The target is an HTH iclR-type domain-containing protein from Nocardia donostiensis.

Target sequence, whose residues are cited without a prefix: MAASISIDTRGPIQPPASCIGRVAGVVEAIRGRDAAVTLTDIADRTGLPRSTVHRMLEQMVTVGWVRRRGLRYVIGPALQ

Starting antibody Fv, with heavy (H:) and light (L:) chains each numbered sequentially: VH: EVKLVESGPELKKPGETVKISCKASGFTFTDYDINWVKQAPGKGLKWMGWIYADDGETTYADDFKGRFAFSLETSASTAYLQINNLKNEDTATYFCARDYTPAIPFAYWGQGTTLTVSS VL: DIVMTQAPATLSVTPGDRVSLSCRASQSIEDLLYWYQQKSHESPRLLLKYASEPLSGIPSRFSGSGSGSDFTLTINSVEPEDVGMYYCQNVWSDTITFGGGTKLEIK

Predicted starting complex, target first:
Amino acid sequence: MAASISIDTRGPIQPPASCIGRVAGVVEAIRGRDAAVTLTDIADRTGLPRSTVHRMLEQMVTVGWVRRRGLRYVIGPALQ
Amino acid sequence: EVKLVESGPELKKPGETVKISCKASGFTFTDYDINWVKQAPGKGLKWMGWIYADDGETTYADDFKGRFAFSLETSASTAYLQINNLKNEDTATYFCARDYTPAIPFAYWGQGTTLTVSS
Amino acid sequence: DIVMTQAPATLSVTPGDRVSLSCRASQSIEDLLYWYQQKSHESPRLLLKYASEPLSGIPSRFSGSGSGSDFTLTINSVEPEDVGMYYCQNVWSDTITFGGGTKLEIK
């Protein structure tokens, strides 16, 4: 499902991390390594729940930002 | 359409070697892993490992390190499972499977190859 | 090493019954669980991803629930064609593990 742009403006004192910020964190967790990284590595590096990371990676693979290799990930051609 | 077609049934004796093929079509073979899964008669599914079709990198599950080897014939879009020094416990159906994108492992399966190992 | 435990090993049911199949993970795996159906002499078919999300073409009588370590596949009104093995699979770990399976059969 496409991410909803935040419509909830109910007076946040601390706004949630942006969707773009979370995507950037996942990309940096992969790009900062010389070797392909696992779901575990990305989740640990980003501090995001594994299910969140897994769903984000699913979308990134679809658009070519990340490439899956077995149970590991590398930066895909669309971001090189 | 994505298809994985495995070789036919095998009847073998202990100590022999078998080589099972998995021919792929309908997708860019070198973009995906091919996974192998064992199912002993009346038993559940057991993941054996994968081979990446681009460069042949492999990972084997612990129980399948040793007598089991994955290989490729990229020009024929074909993955192979070889089992050496066959044992009676190798009697099983062996499936090849391709990861699904986005994020669903094992969305596409071969029909399975039945291997019977008996004296 | 995440162990996936399925129960019961066998369910014998009458068509029209509502049945529930249990899958338990040895630790929390959030919703990173997939369900498969395997009919006799066929390869497995993926039914649900992320514990509860059906794939296209899966009959609406199949539904999934659970998060964390306890998961349930429900068949709201069993049909004779539903006979087969049902497996859960975690996608949490960097290795792939399946549950031992539940056999669904008709009395």

Every structure and binding effect described here is a computed prediction, not a measurement.

The first mutant is L:Y50→V, a probable impairment of binding. In the starting design, this CDR-L2 tyrosine lies against H54 and R55 on a target helix and hydrogen-bonds to H54 and E58. With valine, the model cannot place the binder reliably. Valine has neither the broad ring nor the hydroxyl, and losing them is the likely cost. The starting design remains the running best.

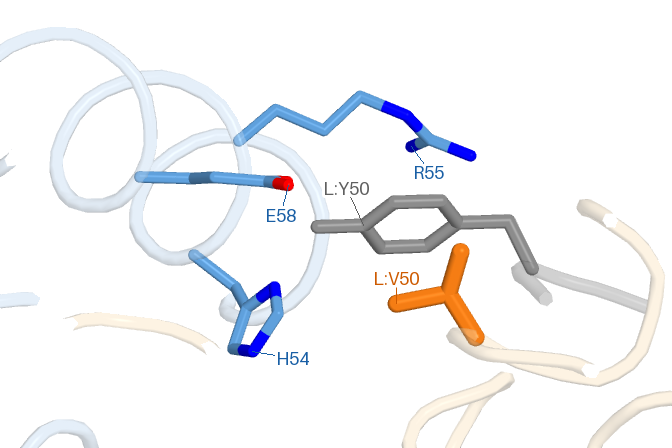
L:Y50→V, with the old side chain in gray, the new one in orange, and target residues H54, R55 and E58 in blue. These views use one predicted model apiece and draw its polar contacts as dashes; the text follows the consensus of the predictions, so the two can differ.

The next substitution is H:Y100→A, and the predicted outcome for binding is an improvement. Neither residue makes a consistent target contact from this CDR-H3 position. Elsewhere, L:V91 comes to rest against H54, while E58 loses its salt bridge to L:K49 and its hydrogen bond to L:Y50. Removing a bulky ring may let the loop settle differently, but the contacts do not explain the gain. This mutant becomes the running best.

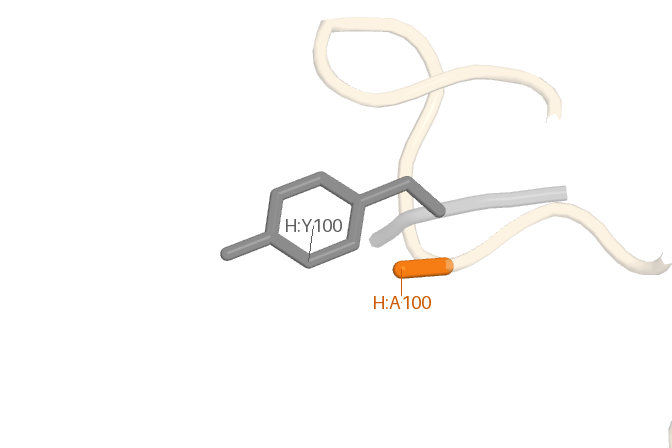
H:Y100→A, with no target residue near enough to draw.

The model says L:L32→H greatly weakens the interface. The CDR-L1 leucine nestles against R50, S51 and H54 on the target helix, whereas the histidine mutant has no dependable binding mode. A rigid, polar ring is probably a poor replacement for an aliphatic side chain in this spot. The leucine is kept.

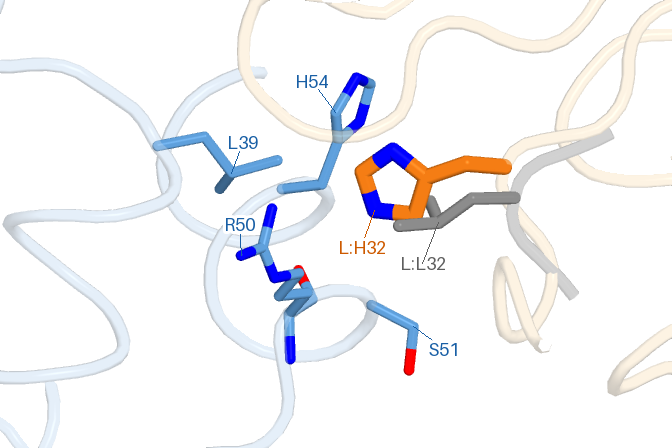
L:L32→H, overlaid on the earlier design's pose beside target residues L39, R50, S51 and H54.

The thing to know about L:L32→M is that it leaves the predicted interaction essentially alone. Methionine covers R50, S51 and H54 as leucine does, though L:V91 slips off H54. A flexible, nonpolar side chain appears able to fill the same space without adding anything. The running best is unchanged.

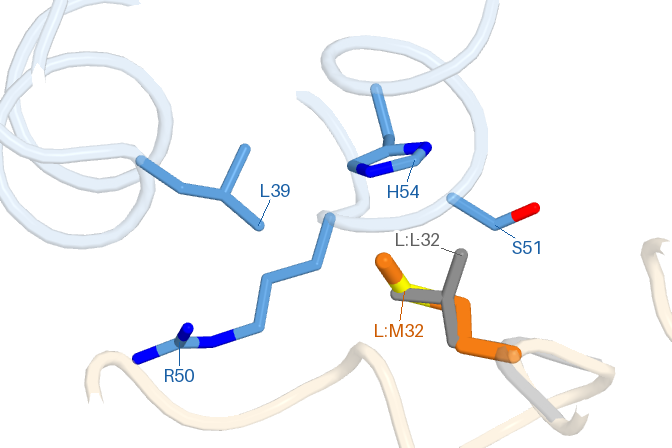
L:L32→M among target residues L39, R50, S51 and H54.

With L:W92→D + L:S93→D + L:I96→V in place, computed binding is about the same as for the running best. In CDR-L3, L:W92 leans on R50 and hydrogen-bonds to it through its own backbone; L:D92 forms a salt bridge with it instead. Where L:S93 only grazes R50, L:D93 pairs with its charge, sits against T38 and T40, and hydrogen-bonds to the backbone and side chain of T40. The shorter L:V96 gives up most of the isoleucine's contact with L71.

Elsewhere, L:E30 engages R50 and L:V91 shifts from H54 to L71, while H:E57 loses its salt bridge to R72 and L:D94 its packing against T38. Gains and losses may cancel, and the set is not carried forward.

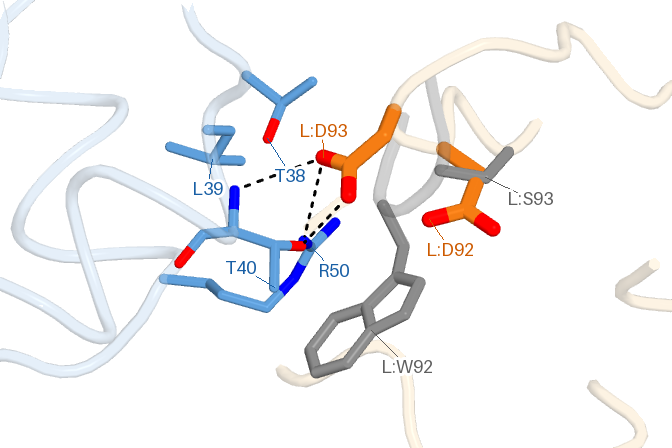
L:S93→D and L:W92→D near target residues T38, L39, T40 and R50, with the old binder overlaid on the new pose.

Following H:D99→N + H:A103→S + L:E30→D, the modelled complex is much less stable. The CDR-H3 contacts hardly change: H:N99 skims R68 as the aspartate does, and H:S103 rests on E58 like the alanine. In CDR-L1, however, L:E30 lies against S51 and hydrogen-bonds to its backbone and side chain, while the shorter L:D30 scarcely reaches it. The salt bridge from H:E57 to R72 also goes. Lost reach at L:30 is a plausible cause, but none of these substitutions is tested alone. All are dropped.

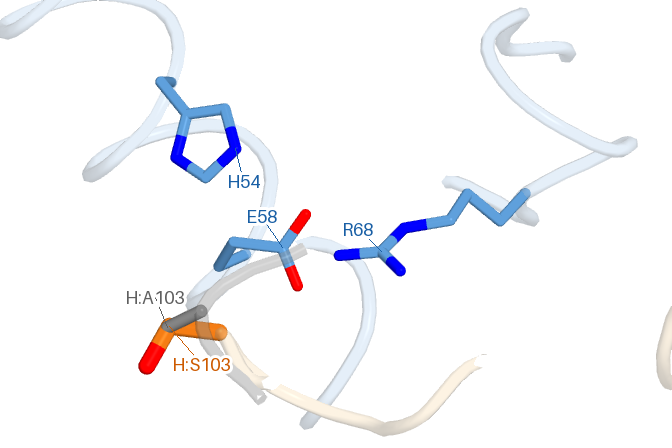
H:A103→S with target residues H54, E58 and R68.

L:D31→E is a probable wash for binding. The CDR-L1 aspartate forms a salt bridge with R55. The longer glutamate keeps it and also reaches S51, touching it and adding a hydrogen bond, while L:E30 gains a hydrogen bond to the R50 backbone. The new polar contacts may only repay the cost of displacing water and ordering a longer side chain. The running best keeps the aspartate.

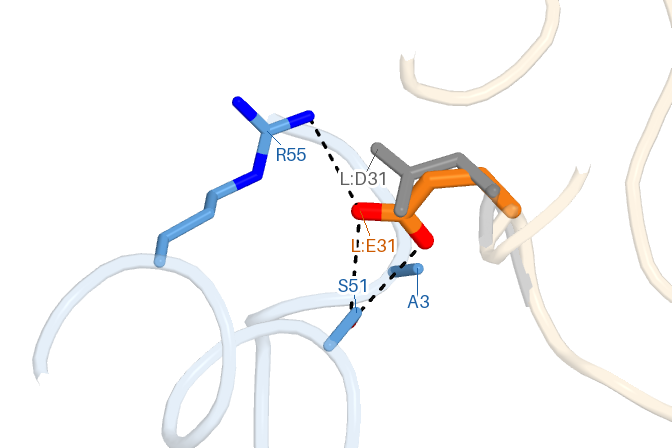
L:D31→E with target residues A3, S51 and R55.

The binder next receives L:L32→I, and the predicted outcome for binding is a decline. Isoleucine still meets R50, S51 and H54, but its surroundings shift. L:E30 gains contact with R50 and L:V91 moves from H54 to L71, while the hydrogen bond from the L:W92 backbone to R50 and the salt bridge from H:E57 to R72 disappear. Since methionine is tolerated, branching next to the backbone may be what fits poorly. Leucine stays.

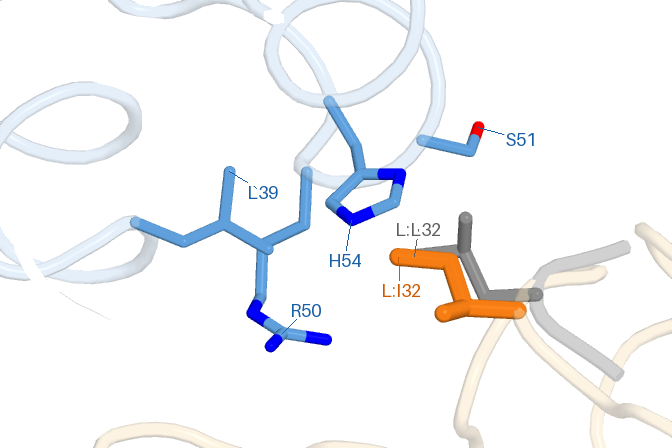
L:L32→I beside target residues L39, R50, S51 and H54.

According to the model, L:V91→F + L:W92→D + L:S93→D strengthens the interface. L:V91 touches H54, and the larger phenylalanine spans both H54 and L39. L:D92 gives up the tryptophan's hold on R50 and only brushes R50 and L71. L:D93 again replaces a marginal serine contact with a salt bridge to R50, hydrogen bonds to T40 and packing against T38. Nearby, L:E30 engages R50 and L:D31 hydrogen-bonds to S51, while L:D94 lets go of T38 and T40, and H:E57 of R72.

The same aspartates bring no net gain alongside L:I96→V, which suggests that nonpolar surface buried by the phenylalanine matters, although no mutant isolates it. The whole set joins H:Y100→A in the running best.

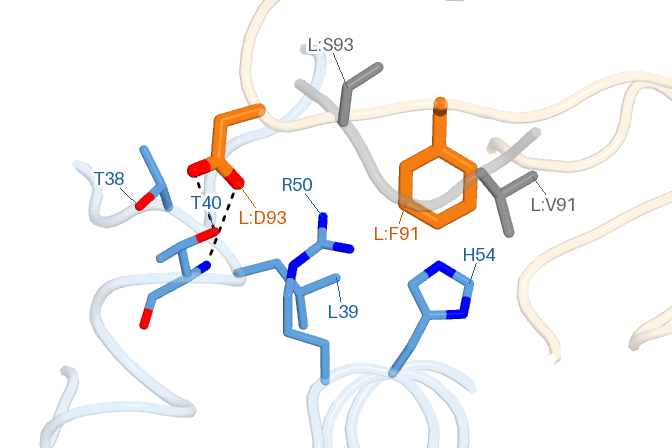
L:S93→D and L:V91→F near target residues T38, L39, T40, R50 and H54, with the old binder overlaid on the new pose.

The point about H:D54→E is that it is expected to leave the interaction much as it is. The CDR-H2 aspartate hardly reaches R67 on a target strand, and glutamate is long enough to form a salt bridge there. Competition from water may make that pair worth little. The substitution is not kept.

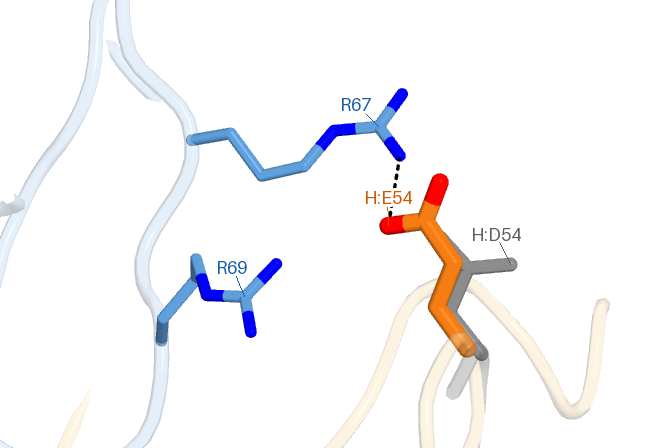
H:D54→E with target residues R67 and R69.

With L:P54→L in place, predicted binding roughly matches that of the running best. Neither proline nor leucine holds a target contact at this CDR-L2 position, so the change in shape and backbone freedom probably falls outside the interface. Proline is retained.

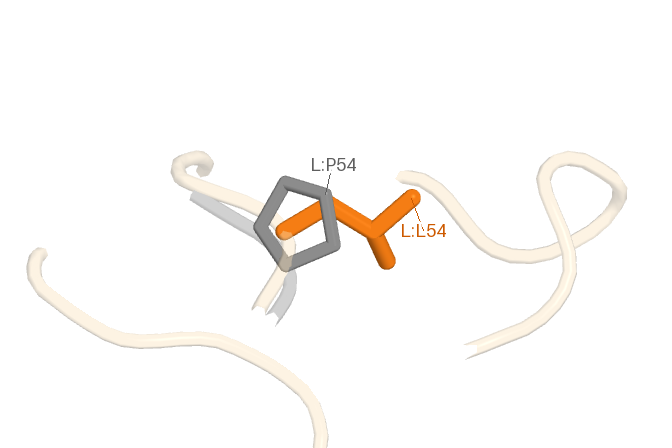
L:P54→L, with no target residue within drawing range.

Following H:W50→Q, the computed complex is about equally stable. The CDR-H2 tryptophan covers G70 and L71 in a target loop, while glutamine meets only G70. The large ring's contact with L71 thus appears dispensable. The running best stays as it is.

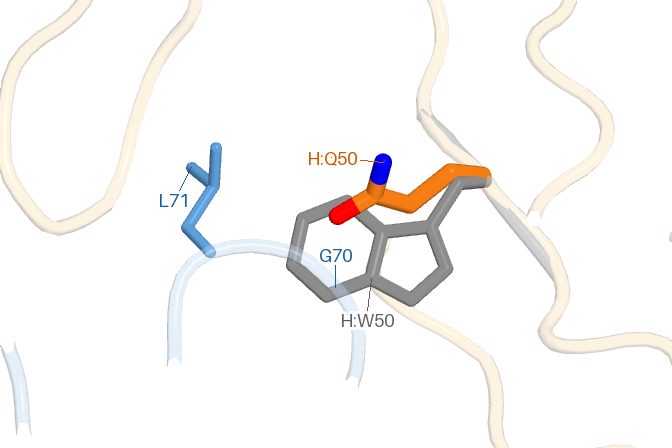
H:W50→Q beside target residues G70 and L71.

H:D99→Y + H:I104→Y + L:T95→I is a probable wash against the target. In the running best, H:D99 forms a salt bridge with R68, which tyrosine trades for packing. H:I104 rests on L71, but its replacement finds no lasting contact, and L:95 stays at the fringe of L71 with either side chain. L:D92 gains a salt bridge to R50, perhaps offsetting the losses. The set is not adopted.

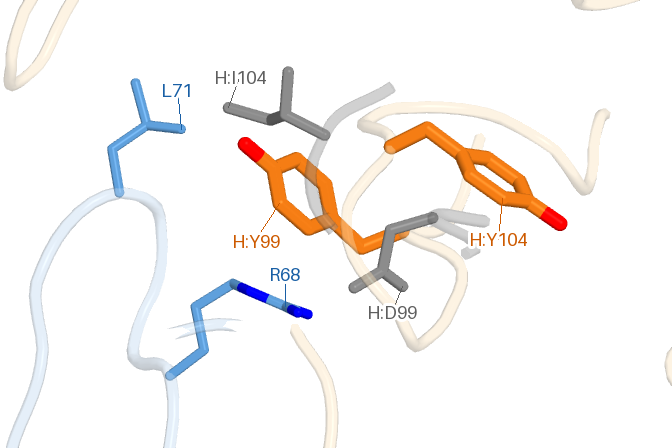
H:D99→Y and H:I104→Y with target residues R68 and L71.

Another mutant carries H:D99→E, and the predicted outcome for binding is no real change. Glutamate preserves the aspartate's salt bridge with R68, whose flexible side chain can presumably accommodate either length of acid. Aspartate remains in the running best.

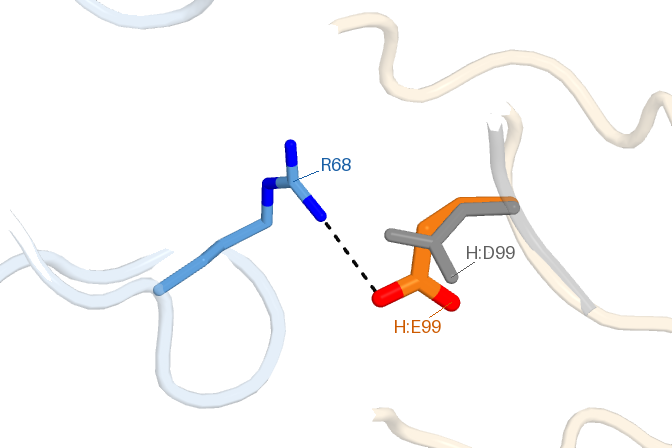
H:D99→E next to target residue R68.

The model says L:D31→N strengthens the interface. The aspartate hydrogen-bonds to S51 and forms a salt bridge with R55, yet the neutral asparagine makes only glancing contact with either. In the heavy chain, H:Y52 gains contact with G70 and H:D54 a salt bridge to R69. Removing a charge beside L:E30 might ease repulsion or let the Fv seat differently, but the local contacts do not account for the gain. This mutant becomes the running best.

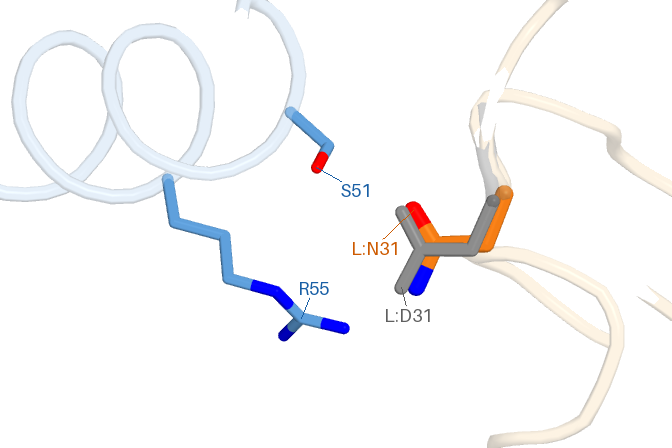
L:D31→N with target residues S51 and R55.

The thing to know about H:D33→H + L:E30→W + L:N31→Y is that it sharply weakens the predicted interaction. In the running best, H:D33 in CDR-H1 hydrogen-bonds to the G70 backbone. L:E30 lies along P49, R50 and S51, hydrogen-bonding to the R50 and S51 backbone and the S51 hydroxyl, while L:N31 is only loosely involved. The mutant cannot be placed on the target with confidence, so its contacts are unknown. Replacing backbone-binding carboxylates and adding bulky rings could both hurt, and the blame cannot be divided. The set is discarded.

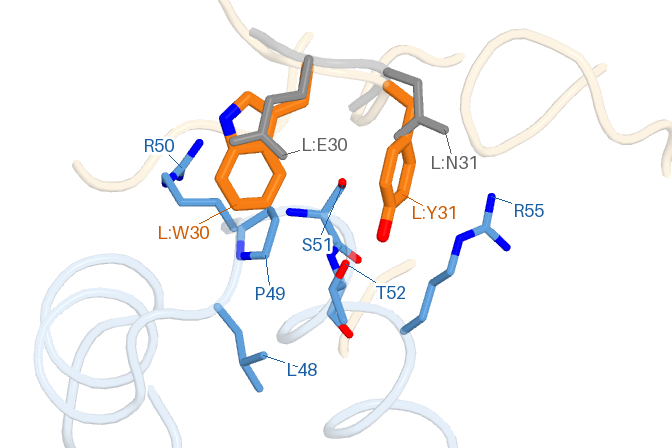
L:E30→W and L:N31→Y, overlaid on the earlier design's pose near target residues P49, R50, S51 and R55.

The overall best design carries H:Y100→A + L:D31→N + L:V91→F + L:W92→D + L:S93→D. It is predicted to bind far better than the start, and its interface is modelled with confidence.

Final sequence: VH: EVKLVESGPELKKPGETVKISCKASGFTFTDYDINWVKQAPGKGLKWMGWIYADDGETTYADDFKGRFAFSLETSASTAYLQINNLKNEDTATYFCARDATPAIPFAYWGQGTTLTVSS VL: DIVMTQAPATLSVTPGDRVSLSCRASQSIENLLYWYQQKSHESPRLLLKYASEPLSGIPSRFSGSGSGSDFTLTINSVEPEDVGMYYCQNFDDDTITFGGGTKLEIK

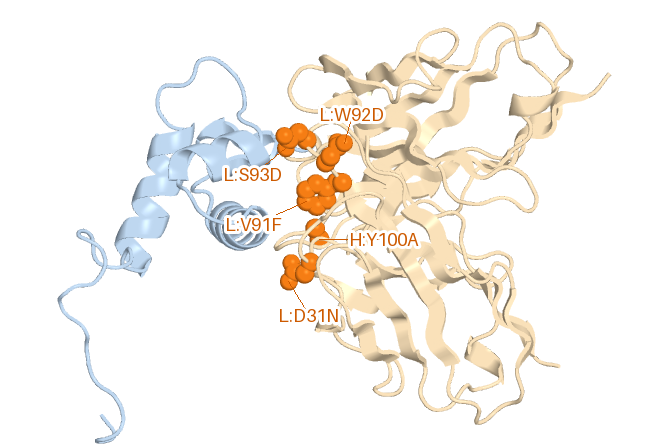
The whole final complex, with the target in pale blue, the binder in pale orange and the side chains that differ from the start as orange spheres.

Against this target, the predictions favor a close light-chain fit to the helix running from R50 to E58. That means a glutamate at L:30 reaching the R50 and S51 backbone, leucine or methionine at L:32, and a tyrosine at L:50 lying over H54 and R55. In CDR-L3, they favor the combination of a phenylalanine at L:91, against L39, H54 and L71, with aspartates at L:92 and L:93, the latter linking T40 to R50. Alanine is preferred to tyrosine at H:100, despite having no steady contact.

The heavy chain meets the basic R67, R68 and R69 with acids at H:54, H:55, H:57 and H:99, and holds the G70 backbone with H:D33. This side tolerates longer acids at H:54 and H:99 and glutamine at H:50, without predicted gain. Salt bridges are not worth pursuing for their own sake: L:31 does better as a neutral asparagine, with L:E53 left to pair with R55. The predictions argue against histidine or isoleucine at L:32 and valine at L:50. They also caution against a shorter or bulkier residue at L:30, though that evidence comes only from combined substitutions.